# Substitutions in a nanobody designed against a plasmid stabilization protein

The target was the plasmid stabilization system protein from Flavobacteriales.

Target sequence: MIIWNKRAENSLDKITNYIGKHFSQKEEDVFVIQVLETLTAIAEFPKAYPETKLLKGARKAVIHPHSTLFYRIDSKKKIRLLLFWDNRNNPRKLK

Starting nanobody, numbered sequentially along the chain: DVQLVESGGGLVQPGGSLRLSCAASESNPGNIISAWYRQGPGEQRELVAVIINPNLIVYADSVKGRFTISRDNAKNMVYLLMSNLRPEDTAVYYCNRNPDAPWGQGTQVTVSS

This is the structural model for those sequences.
Amino acid sequence: MIIWNKRAENSLDKITNYIGKHFSQKEEDVFVIQVLETLTAIAEFPKAYPETKLLKGARKAVIHPHSTLFYRIDSKKKIRLLLFWDNRNNPRKLK
Amino acid sequence: DVQLVESGGGLVQPGGSLRLSCAASESNPGNIISAWYRQGPGEQRELVAVIINPNLIVYADSVKGRFTISRDNAKNMVYLLMSNLRPEDTAVYYCNRNPDAPWGQGTQVTVSS
């Protein structure tokens, strides 16, 4: 089961709003599809993406060269989405 | 576990309309993404529409302008309004809510003269 932290919800909204404001509708549509595909892959294979030291206990899935999803496996069947990160942002904002 | 039940399919003539419904046995807190897929005979399941929040919707090119995805979180429902149906829309339609939910049995849509 995929569980969305509030930070994950908010960060996705920020990225999609940024893409919608600064890029074409087609690029926003592609990003949405990439998010869906990444979540589907994580649901089927929770350990498919590598662990990261950037967030304790987290794994990272690159969705787009400029966008990364951080998530954690909380238990056998619980996957927690931590945040969607725009790789152009300051990495010190990761906690 | 979440159970998904698709309904609203049937036999319809070309140019007709149908509204599909997707019910889930429980809501998932933070359920942000919902989608409809379809699978025609001998084909792979393909994405038809996805909704992330009320204002972020993507349709497959083949259905754009004819289909509308929507959801009612208070009723825990997702809908697909299909208009101007064509024979190539014939398929079993599946919903998916929070991508880790198991697939339901789907609802058959058949468009034939």
């Amino acid at each position: 089961m995929i569980i969305w932290n509030k930070r994950a919800e908010n960060s996705l909204d920020k990225i999609t709003n940024y893409i919608g404001k600064h890029f074409s509708q087609k690029e926003e549509d592609v990003f949405v599809i990439q998010v869906l595909e990444t979540l589907t892959a994580i649901a089927e294979f929770p350990k498919a993406y590598p662990e990261t030291k950037l967030l304790k206990g987290a794994r990272k899935a690159v969705i787009h060269p400029h966008s990364t999803l951080f998530y954690r496996i909380d238990s056998k069947k619980k996957i927690r989405l931590l945040l969607f990160w725009d790789n152009r942002n300051n990495p010190r904002k990761l906690k | 576990d979440v159970q998904l039940v698709e309904s609203g399919g049937g036999l319809v003539q070309p140019g007709g309309s149908l509204r599909l419904s997707c019910a889930a046995s429980e809501s998932n807190p933070g359920n942000i993404i919902s989608a409809w897929y379809r699978q025609g005979p001998g084909e792979q399941r393909e994405l038809v529409a996805v909704i992330i929040n009320p204002n972020l919707i993507v349709y497959a090119d083949s259905v754009k302008g004819r289909f509308t995805i929507s959801r009612d979180n208070a009723k825990n429902m997702v809908y697909l309004l299909m208009s101007n149906l064509r024979p190539e829309d014939t398929a079993v339609y599946y919903c998916n809510r929070n991508p880790d939910a198991p697939w339901g049995q789907g609802t058959q849509v058949t468009v034939s003269s």

None of these binders was made or assayed, so all structures and outcomes are predictions.

## 1. N98S and D100Y

With N98S and D100Y in CDR3, predicted affinity decreased. Binder N98 and D100 had hydrogen-bonded to the backbone of target I2, and D100 also to that of M1. The serine only grazed I2, while the tyrosine rested against target M1 and A43. Losing those backbone bonds probably outweighed the new packing, and the starting design remained the reference.

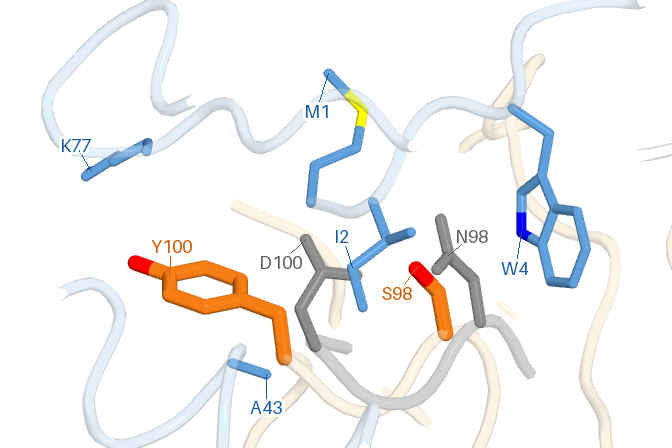
N98S and D100Y, with old side chains gray, new ones orange, and target residues including M1, I2 and A43 blue. In every panel, a dashed line is a polar contact in that particular model; the text goes by what most predictions agree on, which may be fewer bonds.

## 2. P99G

The CDR3 substitution P99G improved the modelled interface and was carried forward. Proline had packed against target L36, L39 and T40, which glycine merely skimmed, and binder D100 lost its bond to target M1. These contacts did not explain the gain, though glycine may have let the loop relax.

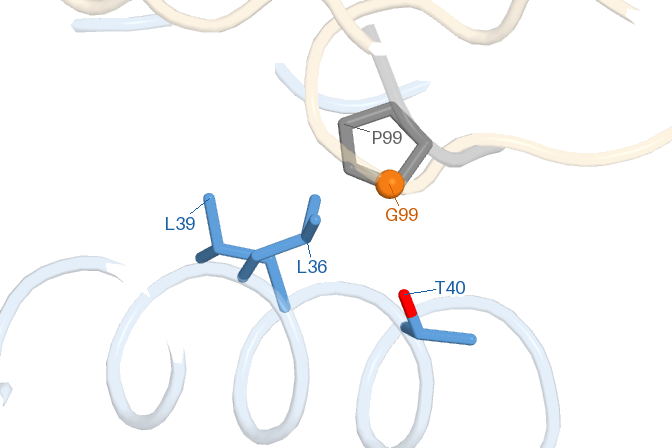
P99G beside target L36, L39 and T40.

## 3. L56Y

L56Y in CDR2 left predicted affinity about the same and was not kept. Tyrosine retained leucine's contacts with target E28 and V32, gave up T16, and hydrogen-bonded to D29 and the Q25 backbone. The new bonds may only have repaid the cost of displacing water.

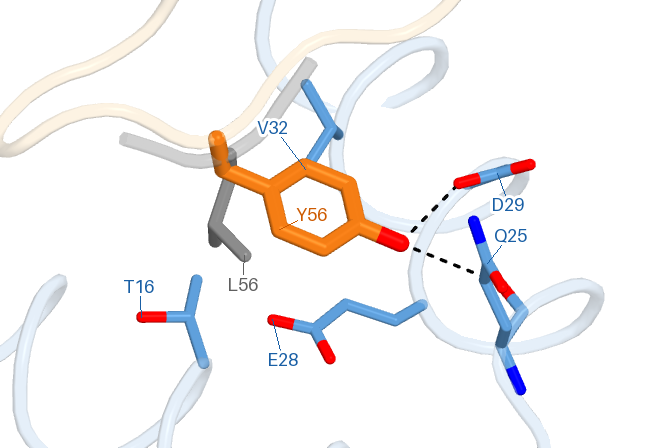
L56Y among target T16, Q25, E28, D29 and V32.

## 4. I52V and N98L

Pairing I52V in CDR2 with N98L gave a design inferior by the score. The shorter valine loosened the contact with target V32. Leucine lay against target L39, whereas the reference's asparagine had touched I2 and hydrogen-bonded to W4. Either loss could have been responsible.

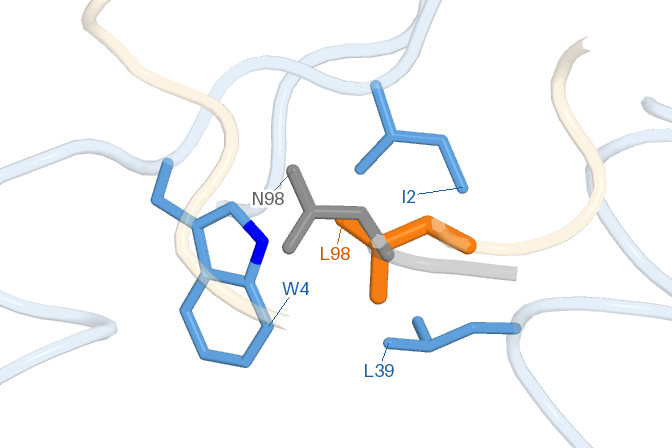
N98L with target I2, W4 and L39.

## 5. I32V and A101Q

After I32V in CDR1 and A101Q in CDR3, predicted affinity increased, and both entered the reference. Valine met target W4 and E9 as isoleucine had, and glutamine only brushed target A43 and E44. The contacts offered no clear reason for the improvement.

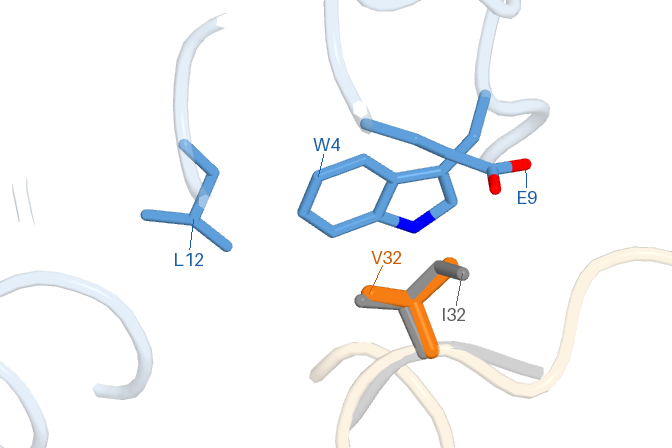
Binder I32V near target W4, E9 and L12.

## 6. V32N and V50L

Binder V32N, together with V50L in CDR2, made little difference to the score, so the reference stood. Asparagine largely withdrew from target W4 and E9, but neighbouring binder N31 gained backbone hydrogen bonds with both. Leucine added target I33 to its contacts, while two framework residues lost target L36. Gains and losses apparently balanced.

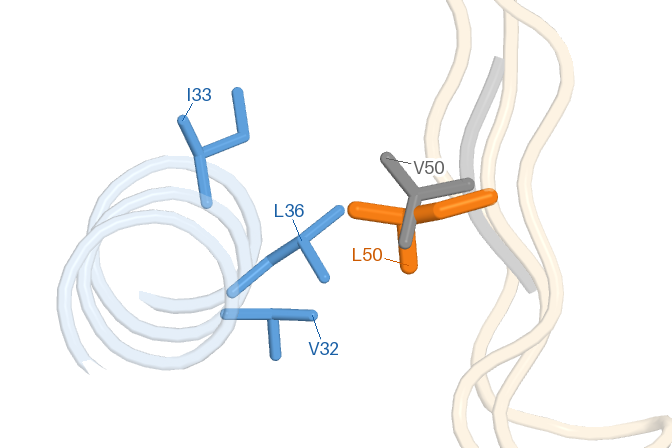
V50L against target V32, I33 and L36.

## 7. I33L and G99R

With binder I33L in CDR1 and G99R, the modelled interface deteriorated. Leucine preserved the contact with target L36, and arginine reached target T40, but binder Y37, L47 and V50 each lost some hydrophobic packing. A long, charged residue in place of glycine may have shifted the binder on the target helix.

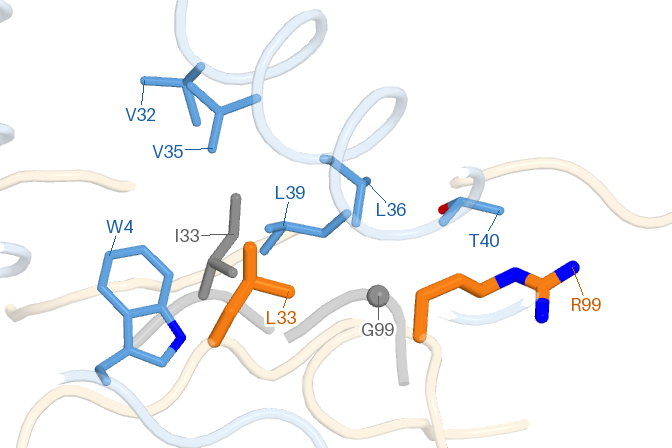
Binder I33L and G99R near target L36, L39 and T40.

## 8. I33F and N98D

Binder I33F and N98D increased predicted affinity, giving a new reference. Where isoleucine had touched only target L36, phenylalanine spanned W4, L12, V32, V35, L36 and L39, a hydrophobic patch built from both strand and helices. Aspartate kept asparagine's packing with target I2 and W4 and its hydrogen bond to W4. The ring was the likelier source of the gain, although this step did not isolate it.

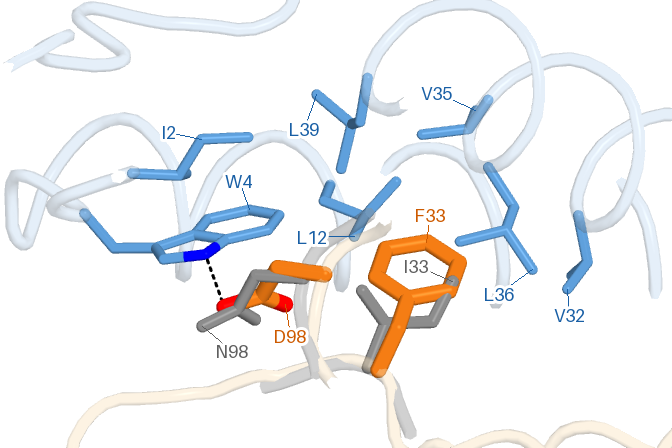
Binder I33F and N98D with target I2, W4, L12, V32, V35, L36 and L39.

## 9. F33L and D98G

The combination of F33L and D98G proved inferior by the score. Leucine reached only W4 and L36 of the target patch, and glycine had no side chain to accept the hydrogen bond from W4. New contacts from binder N28 to target M1 and I2 evidently did not compensate.

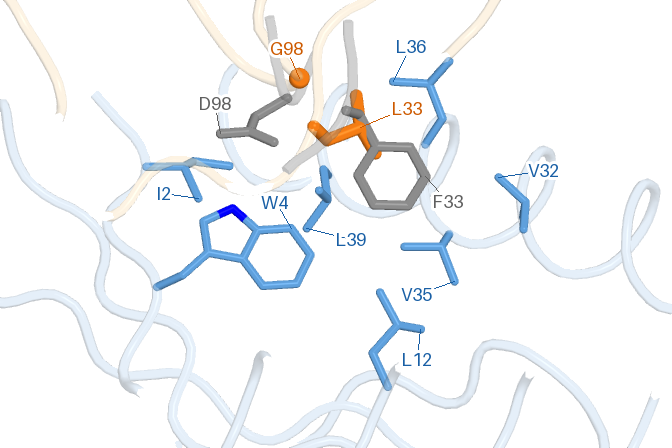
F33L and D98G amid target I2, W4, L12, L36 and L39.

## 10. G30M and V58P

G30M in CDR1 and V58P in CDR2 left predicted affinity essentially unchanged, and neither was retained. Methionine, like glycine, hardly reached target W4. Proline covered target D29, V32 and I33 as valine had, suggesting that either compact side chain would serve.

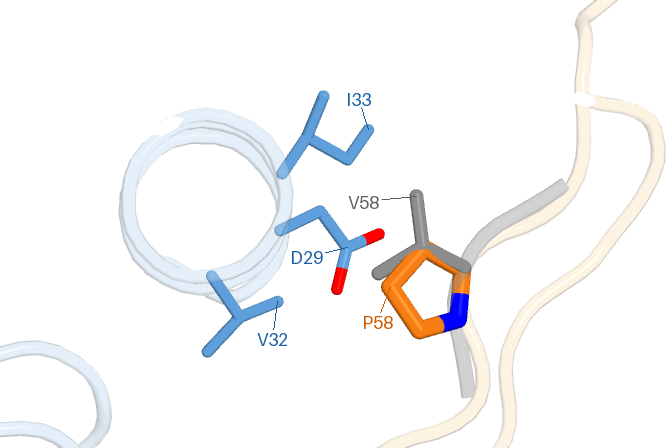
V58P beside target D29, V32 and I33.

## 11. V32L and V58M

When binder V32L was paired with V58M, predicted affinity decreased. Leucine added target E9 to its W4 contact, and binder K64 formed a salt bridge with target D29. However, binder positions 56 and 58 both lost target V32, perhaps because the longer methionine fitted that surface less closely.

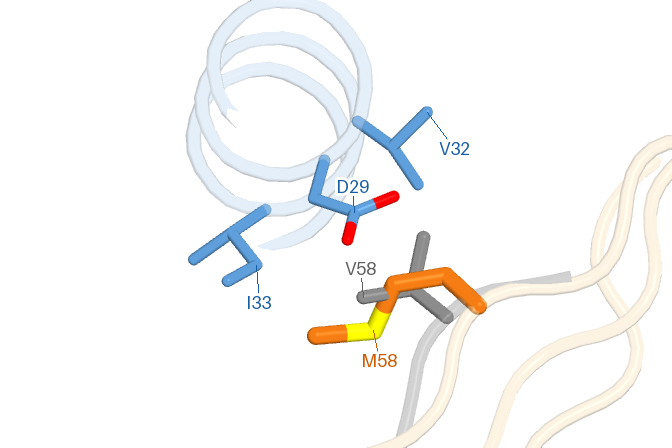
V58M with target D29, V32 and I33.

## 12. F33V and G99T

F33V with G99T made the modelled interface deteriorate sharply. Valine retained only target W4 from the ring's broad footprint. Threonine packed against target L39 and T40 and bonded to the L39 backbone, but binder D98 lost its packing with target I2 and W4. Both the vacated patch and the disturbed CDR3 plausibly contributed.

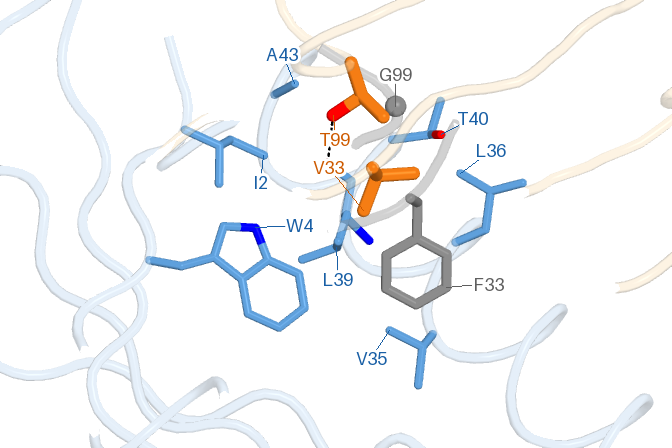
F33V and G99T near target W4, L36, L39 and T40.

## 13. L56K and D100A

The design carrying L56K and D100A was roughly level with the reference and did not replace it. Lysine traded packing with target E28 and V32 for a salt bridge to D13 and a hydrogen bond to N17. Alanine gave up aspartate's hold on target M1 and I2. The effects may have cancelled, or both may have been small.

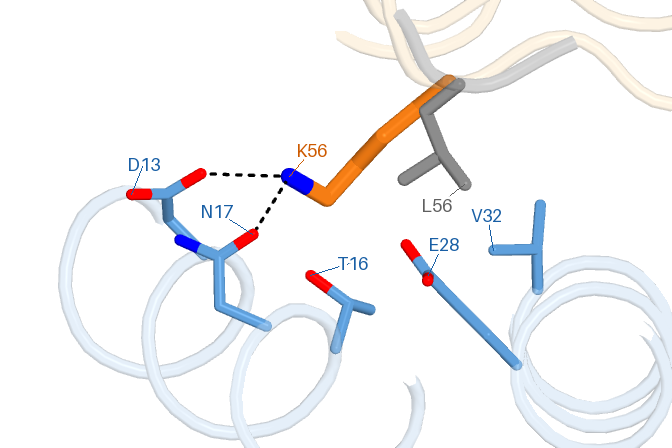
L56K among target D13, T16, N17, E28 and V32.

## 14. V50W and L56Y

With V50W and L56Y, predicted affinity decreased steeply. The binder could not be placed reliably, so no new contacts could be read. Since L56Y alone had been neutral in an earlier background, suspicion fell on tryptophan, probably too bulky for the space where valine met target L36.

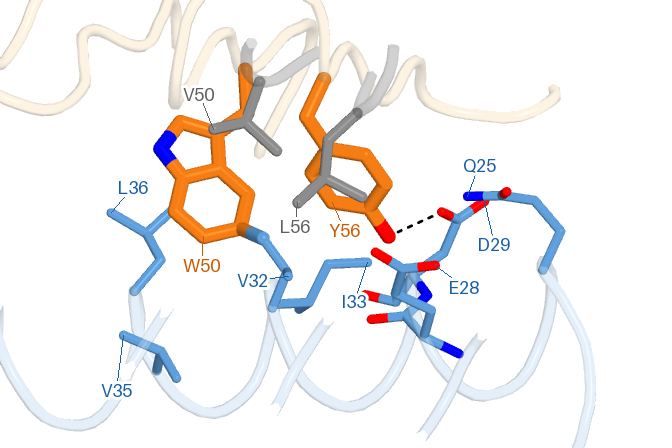
V50W and L56Y with target E28, D29, V32, I33 and L36.

## 15. V32M and Q101L

Binder V32M and Q101L produced no appreciable change by the score and were set aside. Methionine touched target E9 as well as W4, and leucine settled against target A43. Extra packing at these margins seemed to count for little.

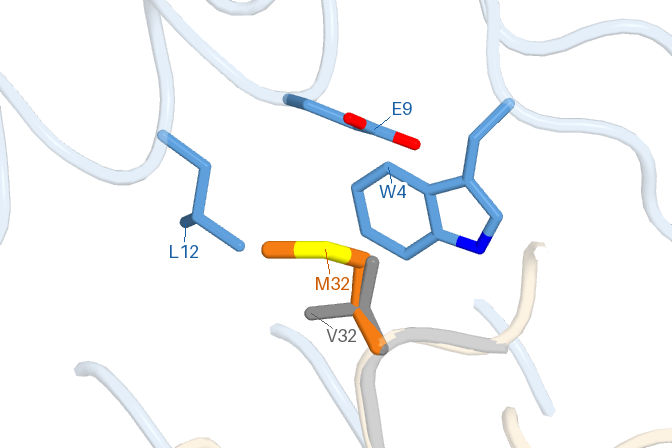
Binder V32M beside target W4, E9 and L12.

## 16. D98Y and D100E

D98Y and D100E gave a design far inferior by the score. Tyrosine lay against target I2, L36 and L39 without bonding to W4. Glutamate kept the negative charge but made no lasting contact with the target. CDR3 had thus lost its polar attachments to the target strand, a likely cause of the drop.

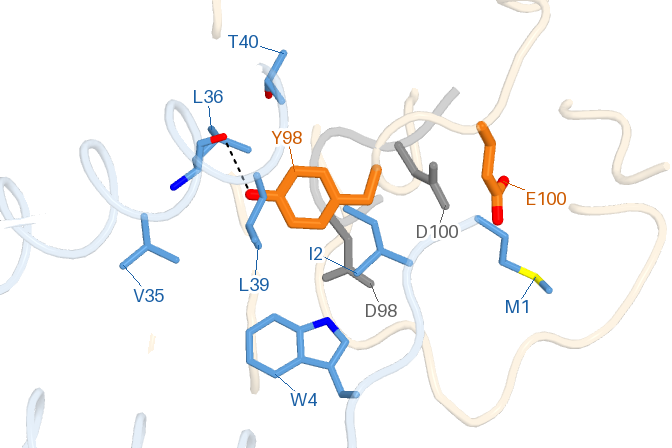
D98Y and D100E near target M1, I2, W4, L36 and L39.

## 17. I52L and L56M

Following I52L and L56M, the modelled interface deteriorated. Both new side chains kept target V32 and reached L12; leucine also gained V35, while methionine lost E28. The broader hydrophobic contact did not help, for reasons the contacts left unclear.

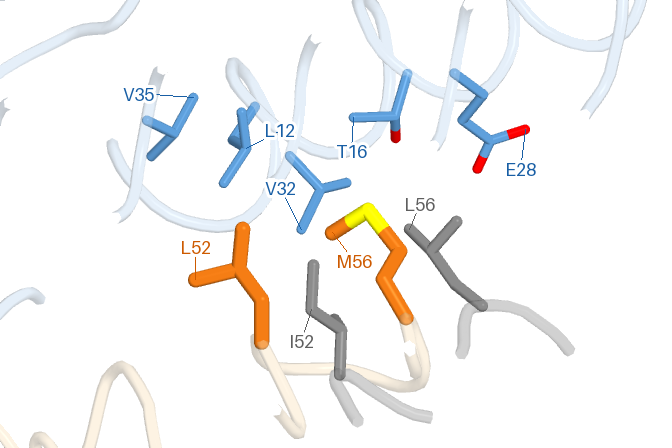
I52L and L56M with target L12, T16, E28, V32 and V35.

## 18. G30E and D98M

G30E and D98M decreased predicted affinity greatly. Glutamate found no stable partner, and methionine turned from target I2 and W4 toward L36, L39 and T40. Binder D100 also lost target I2, and binder V32 lost target W4, again suggesting that the hold on the strand mattered.

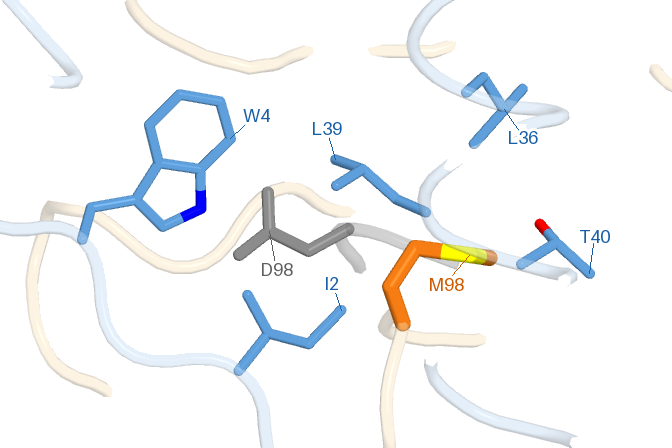
D98M among target I2, W4, L36, L39 and T40.

## What the predictions favor

The best design was the reference from step 8, which carried I32V, I33F, N98D, P99G and A101Q. It was far superior to the start by the score, and its interface was confidently predicted.

Final sequence: DVQLVESGGGLVQPGGSLRLSCAASESNPGNVFSAWYRQGPGEQRELVAVIINPNLIVYADSVKGRFTISRDNAKNMVYLLMSNLRPEDTAVYYCNRDGDQPWGQGTQVTVSS

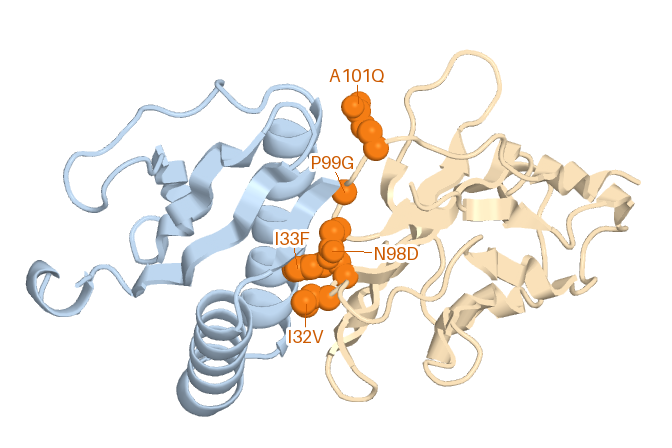
The final complex, with the target pale blue, the binder pale orange, and side chains that differ from the start as orange spheres.

The predictions favor a binder that fills the target's hydrophobic patch while holding its N-terminal strand. For the patch, they favor phenylalanine at binder position 33. For the strand, they favor aspartate or asparagine at 98, hydrogen-bonded to target W4. Every other residue tried there came in an inferior design, though always alongside a second substitution. Glycine is preferred at binder 99, and D100 adds a bond to the target I2 backbone, although one neutral pair did without it.

Along the target's helices, the favored binder residues are modest aliphatic ones: L47, V50, I52, L56 and V58, with 56 also tolerating tyrosine or lysine. The predictions argue against shrinking binder 33, placing a hydrophobic residue at 98, enlarging 99 or putting tryptophan at 50, and against assuming that added contacts alone make a better interface.